Engineer: The target is an HTH cro/C1-type domain-containing protein: MKNRVKEFRIEYGITQQELADKVSVSSRTIISLEKQKYNPSVLLAYKIASVFNLSIEETFIFDEDDK

The starting antibody Fv, numbered sequentially along each chain, is: VH: QVQLVQSGAEVKKPGESLKISCKGSGYDFAKYQVGWVRQKPGKGLEWVGIIVLKYDLIRYSPSFQGLVTFSADKSSSTAYLQWSSLQASDTAIYYCARFVLLGGEQSIDVWGQGTTVTVSS VL: QSVLTQPPSASGTPGQRVTISCSGGSSNIGSNGVNWYQQLPATAPKLLIYNNNQRPSGVSDRFSGSKSGTSASLAISGLQSVDEADYFCAALDSSSFRWLFGGGTKLTVL

Predicted structure:
């Protein structure tokens, strides 16, 4: 599962730690997400998308292999 | 064509205030980020900070926090850099620049021509 | 590393290939696209390379960029006297949300 978290965080103008604080995870989790190395829980995906006022599907990209 | 046009050169004395401008054209100014970069005589480039116009968010470099103020007027597509009390060490060229995402990676793709600020007694 | 390090100078003769290095850290060069800027005397910087190795429209294909880990390189092939300028690498640091510039490399064409 790919994601656009880095793109939206940079557009929003915040650090990885600031995003991590907003969604109650460590900055290592955000770093791993941005490197495409981590599949978040549904709740974490929702919290991250909500920071940017986006849907989960706008923030996280699913393909046929994820179904 | 995307352009950033800055206000003209300034000669000031220590303690005076100053506000310089950067007018964007050829793009949707309010949707992008505008930043400021300082270059002292004979020195390299220093990031002063950025305005995220879409979200009305301002970030200053730690070296400039409390020393300058950024503002913008979205209706006139103009960003401003302001000092309340100039010092001789503020003598430099100040560039405004557009910060954009190109292929998901941030870049500085367009620079203003620079505003020379000279502060001497 | 919260500083981008470049050699202060470089030189070459016309027709040669010159490279300029840039060293940073995992939260900047290691995580974000590297940009290169040319500054001719008494002019504003100009974007040469973005996202490590991409050239904007109007930039000669004599300029190329690369990145490995936390290091980046600008290459100039077929060196010309008009290439004599200052060259800066730059990248966003995602841990501090600060733009970092290298100290610049003064290129002399002999």
């Amino acid at each position: 599962m790919k994601n656009r978290v880095k793109e939206f965080r940079i557009e929003y103008g915040i650090t990885q730690q600031e995003l991590a604080d907003k969604v109650s995870v460590s900055s290592r989790t955000i770093i791993s997400l941005e490197k495409q190395k981590y599949n978040p829980s549904v709740l974490l995906a929702y919290k991250i998308a909500s920071v940017f006022n986006l849907s989960i599907e706008e923030t996280f990209i699913f393909d046929e292999d994820d179904k | 064509q995307v352009q950033l046009v800055q206000s003209g050169a300034e000669v000031k004395k220590p303690g005076e205030s100053l506000k310089i401008s950067c007018k964007g054209s050829g793009y949707d100014f309010a949707k992008y980020q505008v930043g400021w970069v300082r270059q002292k005589p004979g020195k390299g480039l220093e990031w002063v900070g950025i305005i995220v116009l879409k979200y009305d968010l301002i970030r200053y470099s730690p070296s400039f926090q409390g020393l300058v103020t950024f503002s913008a007027d979205k209706s006139s597509s103009t960003a401003y850099l302001q000092w309340s009390s100039l010092q001789a060490s503020d003598t430099a060229i100040y560039y405004c620049a557009r910060f954009v995402l190109l292929g998901g990676e941030q870049s500085i793709d367009v620079w203003g021509q620079g505003t020379t600020v000279t502060v001497s007694s | 590393q919260s500083v981008l390090t470049q050699p202060p100078s470089a030189s070459g003769t016309p027709g040669q290939r010159v490279t300029i290095s840039c060293s940073g850290g995992s939260s900047n060069i290691g995580s974000n696209g590297v940009n290169w800027y040319q500054q001719l005397p008494a002019t504003a910087p100009k974007l040469l390379i973005y996202n490590n190795n991409q050239r904007p429209s109007g930039v000669s294909d004599r300029f190329s960029g690369s990145k490995s880990g936390t290091s980046a390189s600008l290459a100039i092939s077929g060196l010309q006297s008009v290439d004599e300028a200052d060259y800066f690498c730059a990248a966003l640091d995602s841990s501090s949300f600060r733009w970092l510039f290298g100290g610049g490399t003064k290129l002399t064409v002999l």

Analyst: All structures and binding outcomes here come from computation, not measurement.

Engineer: VH Arg59, in CDR-H2, forms a salt bridge with target Glu18 and a hydrogen bond to the backbone of target Gly13. Does changing arginine 59 to leucine improve recognition?

Analyst: No, predicted recognition worsens sharply, and no reliable pose emerges. Leucine has neither a charge nor a side-chain hydrogen-bond donor, so it probably forfeits both links.

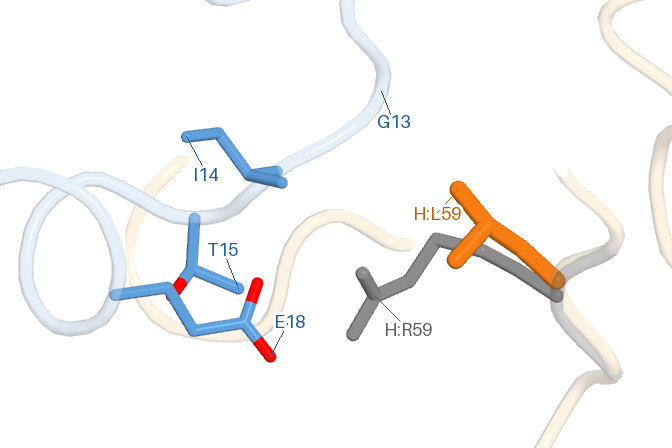
VH arginine 59 to leucine, overlaid on the incumbent's pose near target Gly13 and Glu18, with the old side chain gray, the new one orange and target residues blue. Here and below, any dashes link polar atoms that lie close in one sampled model; the description keeps to bonds found in a majority of the models.

Engineer: VH Glu105, in CDR-H3, pairs with target Lys6, while VL Leu92, in CDR-L3, rests against target Ile10. Does a variant with glutamate 105 to serine and leucine 92 to threonine outperform the incumbent, still the starting design?

Analyst: No, it is predicted to underperform badly, with no dependable placement. A salt bridge and some hydrophobic surface are presumably lost together, so neither substitution can be singled out.

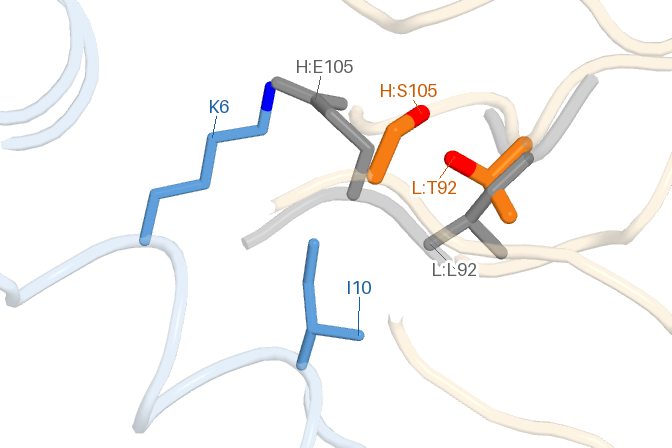
VH glutamate 105 to serine and VL leucine 92 to threonine, overlaid on the incumbent's pose by target Lys6 and Ile10.

Engineer: Assume only VL leucine 92 to phenylalanine, at that same contact with target Ile10. Is binding predicted to drop?

Analyst: Yes, steeply, and the pose becomes uncertain. Phenylalanine is also hydrophobic, which suggests that shape matters here: a rigid ring may not fit where leucine does.

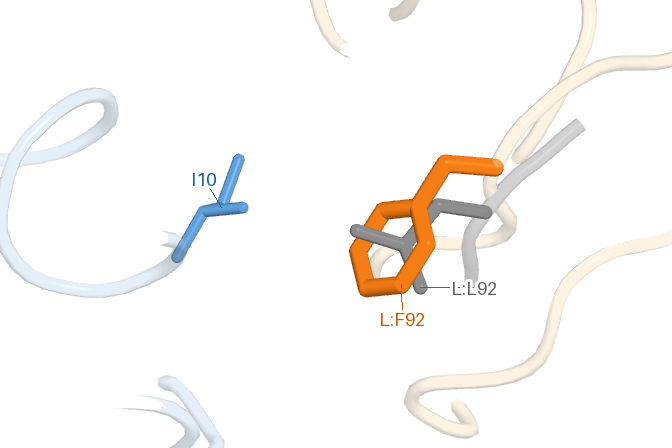
VL leucine 92 to phenylalanine, beside target Ile10.

Engineer: VH Leu101 grazes target Glu7, Ile10 and Glu11, and VL Ser96 grazes target Thr15. Is leucine 101 to alanine with serine 96 to aspartate bad news for binding?

Analyst: Yes, predicted binding falls, and the complex is not placed with confidence. Such light contacts hardly explain it; either residue might help shape its loop.

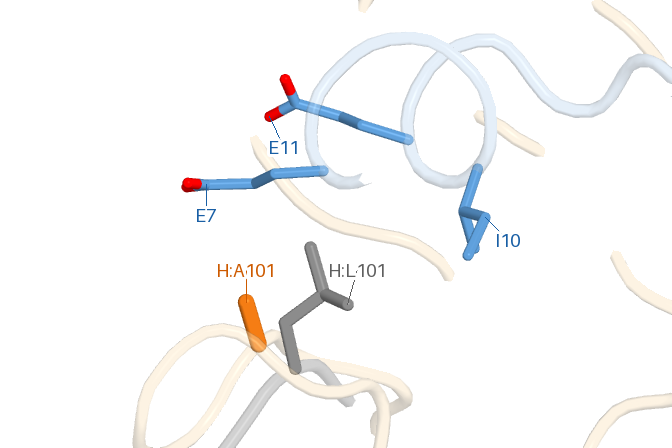
The VH leucine 101 to alanine substitution, near target Glu7, Ile10 and Glu11.

Engineer: Would VH glutamate 105 to arginine, at the salt bridge with target Lys6, leave binding unaffected?

Analyst: No, modelled binding drops a long way, leaving no trustworthy pose. Reversing the charge likely turns attraction to the lysine into repulsion.

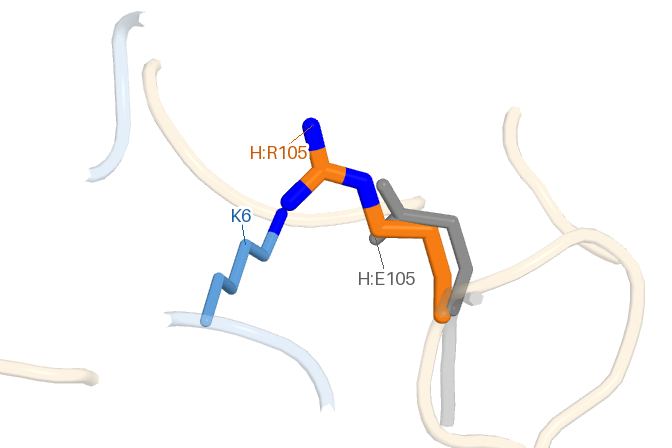
VH glutamate 105 to arginine, overlaid on the incumbent's pose by target Lys6.

Engineer: VH Tyr55, in CDR-H2, lies against target Glu11 and Tyr12. Does tyrosine 55 to histidine improve recognition?

Analyst: Yes, predicted recognition improves, and this variant becomes the incumbent. VH His55 keeps the packing with target Tyr12 but not Glu11, and VL Asn32 loses a hydrogen bond to target Lys6. Those losses don't explain the gain, though a smaller polar ring may sit more comfortably here.

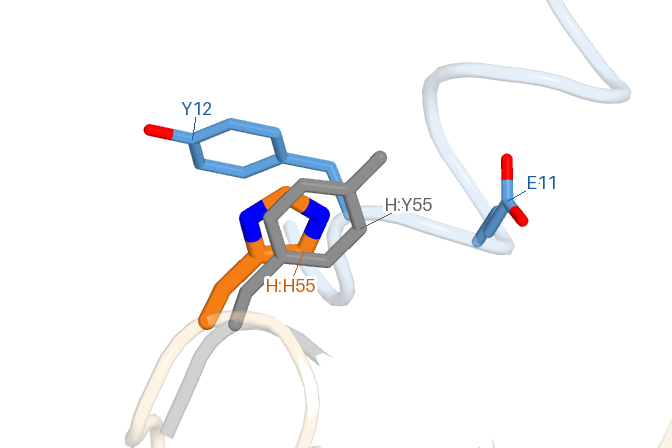
VH tyrosine 55 to histidine, beside target Glu11 and Tyr12.

Engineer: VL Phe97, in CDR-L3, covers target Ile10, Gly13 and Ile14. Does the phenylalanine 97 to threonine variant outperform the new incumbent?

Analyst: No, it falls far behind in the predictions and finds no convincing pose. Threonine is probably too small to span this patch, where a target helix runs into a loop.

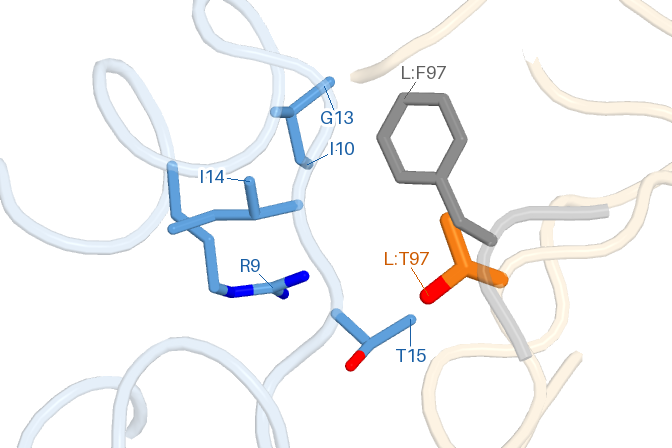
VL phenylalanine 97 to threonine, near target Ile10, Gly13 and Ile14.

Engineer: Assume VL serine 96 to histidine, where the serine only skims target Thr15. Is binding predicted to drop?

Analyst: Yes, it is. Histidine also only skims Thr15. VH Leu101 gains packing on target Ile10 and VL Asn32 regains its bond to target Lys6, but VL Ser94 loses its backbone hydrogen bond and packing with target Gln16. A larger residue at 96 may nudge CDR-L3 out of position.

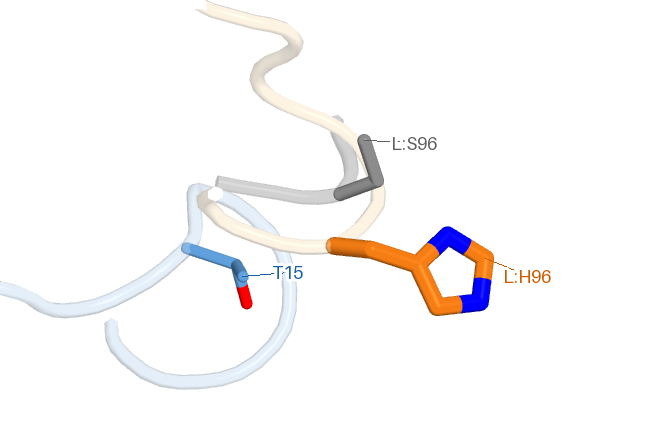
VL serine 96 to histidine, beside target Thr15.

Engineer: Is VH glutamate 105 to proline, again at the ion pair with target Lys6, bad news?

Analyst: Yes, very bad news for predicted binding, and the pose is unresolved. Proline removes the negative charge, as arginine does, and may also distort CDR-H3.

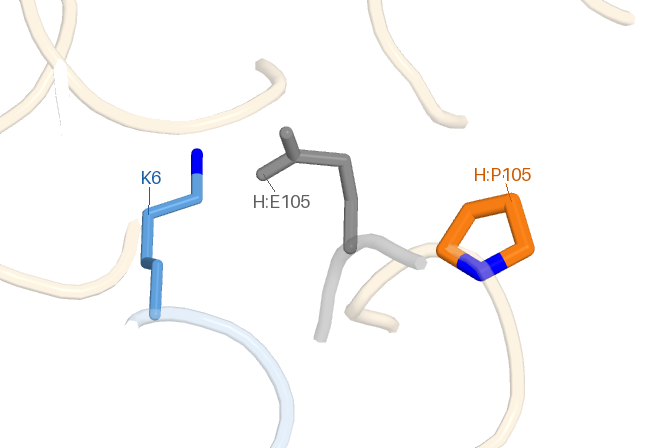
VH glutamate 105 to proline, overlaid on the incumbent's pose by target Lys6.

Engineer: VH Gly104 brushes target Glu7. VL Ser94 hydrogen-bonds to target Arg9 and holds target Gln16 through packing and a backbone-to-backbone bond. Would glycine 104 to serine with serine 94 to arginine leave binding unaffected?

Analyst: No, computed binding falls heavily, without a credible pose. Arginine could crowd and repel target Arg9, or CDR-H3 could need glycine's flexibility; this variant cannot separate the two.

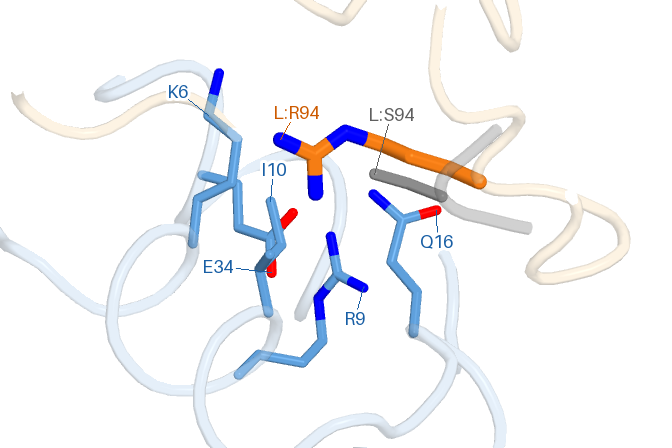
VL serine 94 to arginine, overlaid on the incumbent's pose near target Arg9 and Gln16.

Engineer: VH His55 meets target Tyr12, and VL Phe97 meets target Ile10, Gly13 and Ile14. Does histidine 55 to valine with phenylalanine 97 to glutamine improve recognition?

Analyst: No, predicted recognition is much poorer, with no reliable docking. Both rings go at once. Polar glutamine seems ill suited to the isoleucines, but valine's share is unknown.

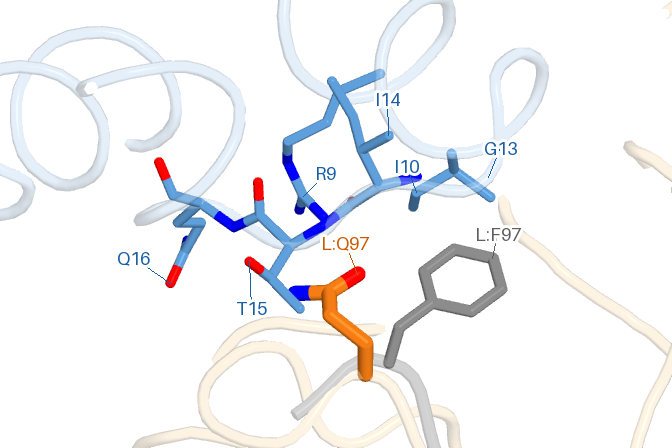
VL phenylalanine 97 to glutamine, overlaid on the incumbent's pose near target Ile10, Gly13 and Ile14.

Engineer: VL Ser94 engages target Arg9 and Gln16, while VL Ser95 lightly touches target Thr15 and Gln16. Does serine 94 to threonine with serine 95 to arginine outperform the incumbent?

Analyst: No, it is predicted to underperform by a wide margin. VL Thr94 bonds to target Arg9 through backbone and side chain but loses Gln16, and VL Arg95 stays peripheral. VL Phe97 slips off target Ile14. Elsewhere, VH Leu57 gains contact with target Gly13, VH Leu101 with target Glu7, and VL Asn32 with target Lys6. These apparently fail to compensate for a poorer CDR-L3 fit.

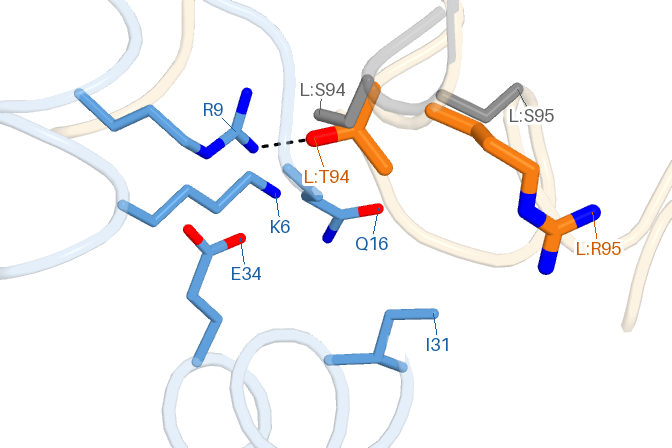
VL serine 94 to threonine and serine 95 to arginine, near target Arg9 and Gln16.

Engineer: Assume VL phenylalanine 97 to leucine, over target Ile10, Gly13 and Ile14. Is binding predicted to drop?

Analyst: Yes, greatly, and no firm pose remains. Taken with threonine, this suggests the patch needs a broad, flat ring, beyond hydrophobicity alone. Target Gly13 has no side chain, so a ring can lie close to the backbone.

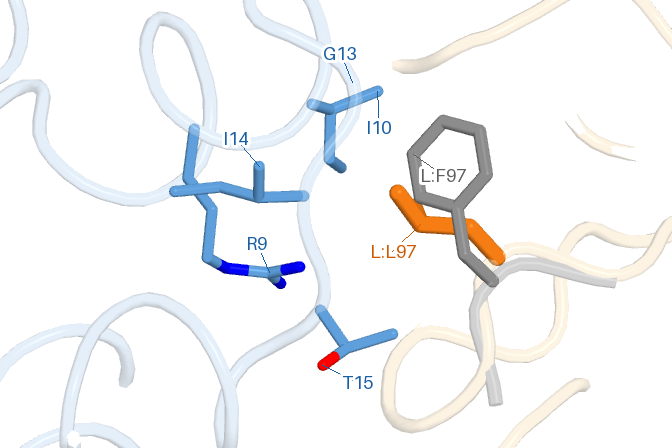
VL phenylalanine 97 to leucine, near target Ile10, Gly13 and Ile14.

Engineer: In the incumbent, VH Leu101 leans on target Glu11, and VL Asn32, in CDR-L1, just reaches target Lys6 and Ile10. Is leucine 101 to glycine with asparagine 32 to leucine bad news?

Analyst: Yes, modelled binding suffers severely, and the placement is doubtful. Glycine removes packing and may loosen CDR-H3, while leucine puts a nonpolar group near the target's lysine. Either could be responsible.

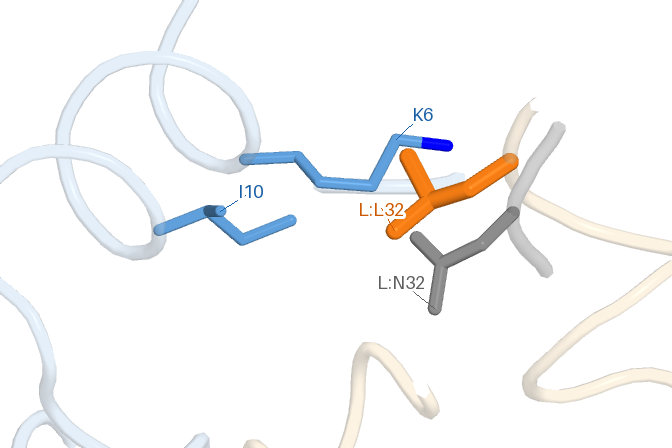
The VL asparagine 32 to leucine substitution, near target Lys6 and Ile10.

Engineer: VH Gln33, in CDR-H1, hydrogen-bonds to the backbone of target Ile10 and Glu11, and VH His55 contacts target Tyr12. Would glutamine 33 to histidine with histidine 55 to phenylalanine leave binding unaffected?

Analyst: No, predicted binding plunges, with no well-defined pose. Histidine may not reproduce the amide's reach to both backbone groups, and phenylalanine lacks the polarity of histidine or tyrosine. Neither is isolated here.

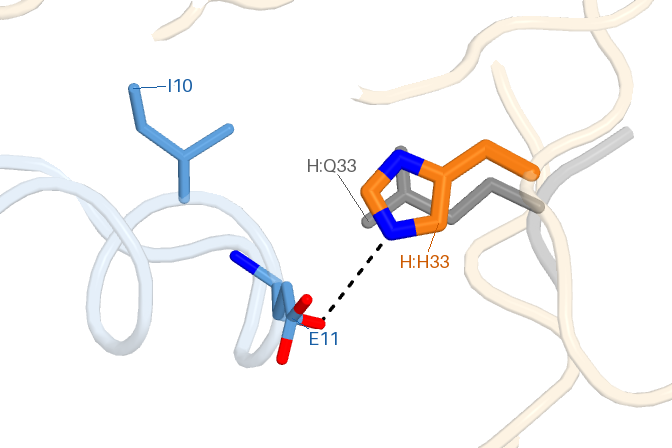
The VH glutamine 33 to histidine substitution, beside target Ile10 and Glu11.

Engineer: VL Ser31, in CDR-L1, uses its backbone to hydrogen-bond with target Lys6. Does serine 31 to glycine improve recognition?

Analyst: No, predicted recognition is essentially unchanged, so the incumbent stays. Glycine keeps the same backbone bond, which probably makes the serine side chain dispensable.

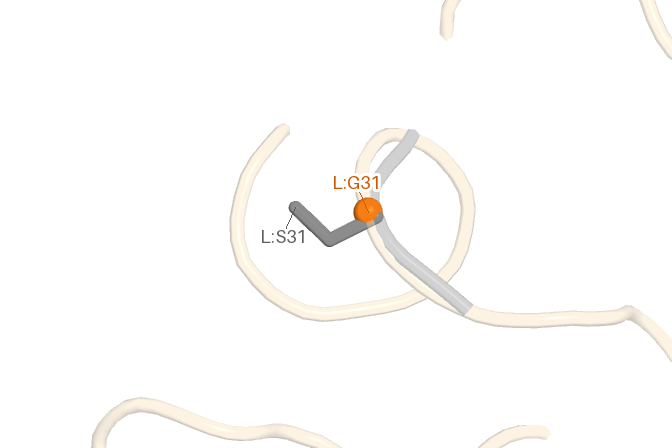
VL serine 31 to glycine, with no target residue close enough to be drawn.

Engineer: VH Arg59 holds target Gly13 and Glu18, and VH Glu105 holds target Lys6. Does arginine 59 to asparagine with glutamate 105 to glutamine outperform the incumbent?

Analyst: No, it trails far behind in the predictions and lacks a convincing pose. Neutral amides can hydrogen-bond but cannot form either salt bridge. That fits the single substitutions at both positions, though the loss cannot be divided between them.

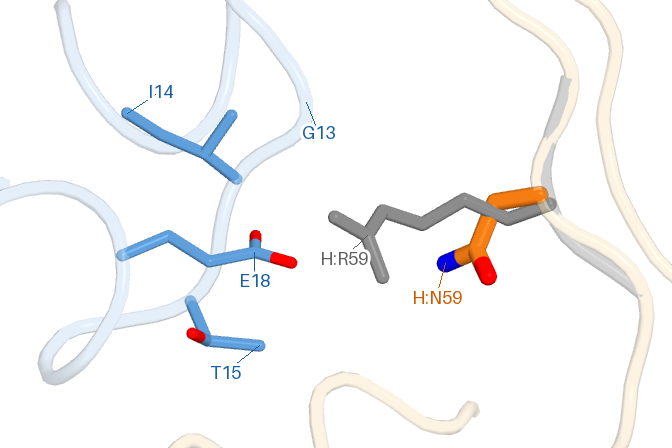
VH arginine 59 to asparagine, overlaid on the incumbent's pose near target Gly13 and Glu18.

Engineer: VH Leu57, in CDR-H2, skirts target Tyr12, Gly13 and Ile14, while VH Gln106, in CDR-H3, sits against target Ile10. Assume leucine 57 to lysine and glutamine 106 to leucine. Is binding predicted to drop?

Analyst: No, it is predicted to rise substantially, and both substitutions are kept. VH Lys57 packs against target Ile14, VH Leu106 keeps the contact with target Ile10, and VH Leu101 now joins it there. Leucine plausibly suits that isoleucine better than an amide does, and lysine's long hydrocarbon stem may provide reach. Their separate contributions are unknown.

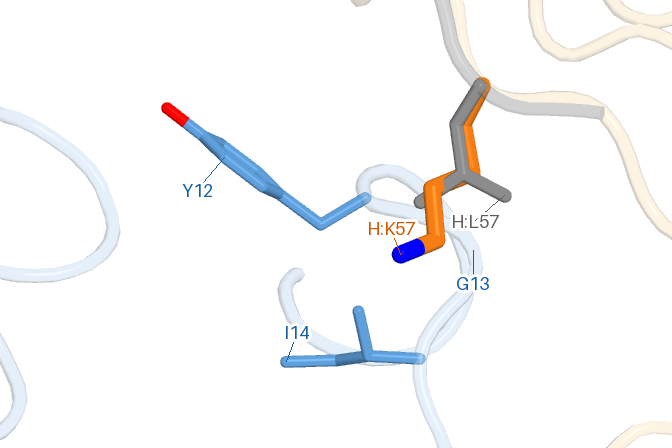
The VH leucine 57 to lysine substitution, near target Tyr12, Gly13 and Ile14.

Engineer: Which design is best overall?

Analyst: That last variant, which carries tyrosine 55 to histidine, leucine 57 to lysine and glutamine 106 to leucine, all in VH. Its predicted binding is far better than the starting design's, although confidence in its interface is only moderate. Its sequence is: VH: QVQLVQSGAEVKKPGESLKISCKGSGYDFAKYQVGWVRQKPGKGLEWVGIIVLKHDKIRYSPSFQGLVTFSADKSSSTAYLQWSSLQASDTAIYYCARFVLLGGELSIDVWGQGTTVTVSS VL: QSVLTQPPSASGTPGQRVTISCSGGSSNIGSNGVNWYQQLPATAPKLLIYNNNQRPSGVSDRFSGSKSGTSASLAISGLQSVDEADYFCAALDSSSFRWLFGGGTKLTVL

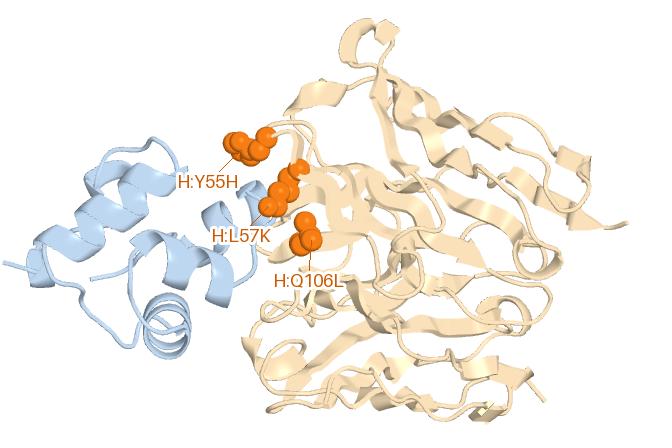
The whole final complex, with the target pale blue, the binder pale orange and side chains that differ from the start as orange spheres.

Engineer: What does this target want from a binder?

Analyst: The predictions favor hydrophobic packing around target Ile10, supplied by VH Leu101, VH Leu106, VL Leu92 and VL Phe97, whose ring also spans target Gly13 and Ile14. They favor complementary charges around that center: VH Glu105 for target Lys6, VH Arg59 for target Glu18, and VH Lys54, which is never varied, for target Glu11.

The favored design also has a compact polar ring at VH 55 against target Tyr12 and a long side chain at VH 57 against target Ile14. VH Gln33 bonds to the target's backbone, and the small VL Ser94 holds target Arg9 and Gln16, though these two are only varied alongside other substitutions. VL 31 tolerates serine or glycine.

The predictions argue against removing or reversing the charges at VH 59 and 105, giving up the ring at VL 97, or adding bulk at VL 92 or 96.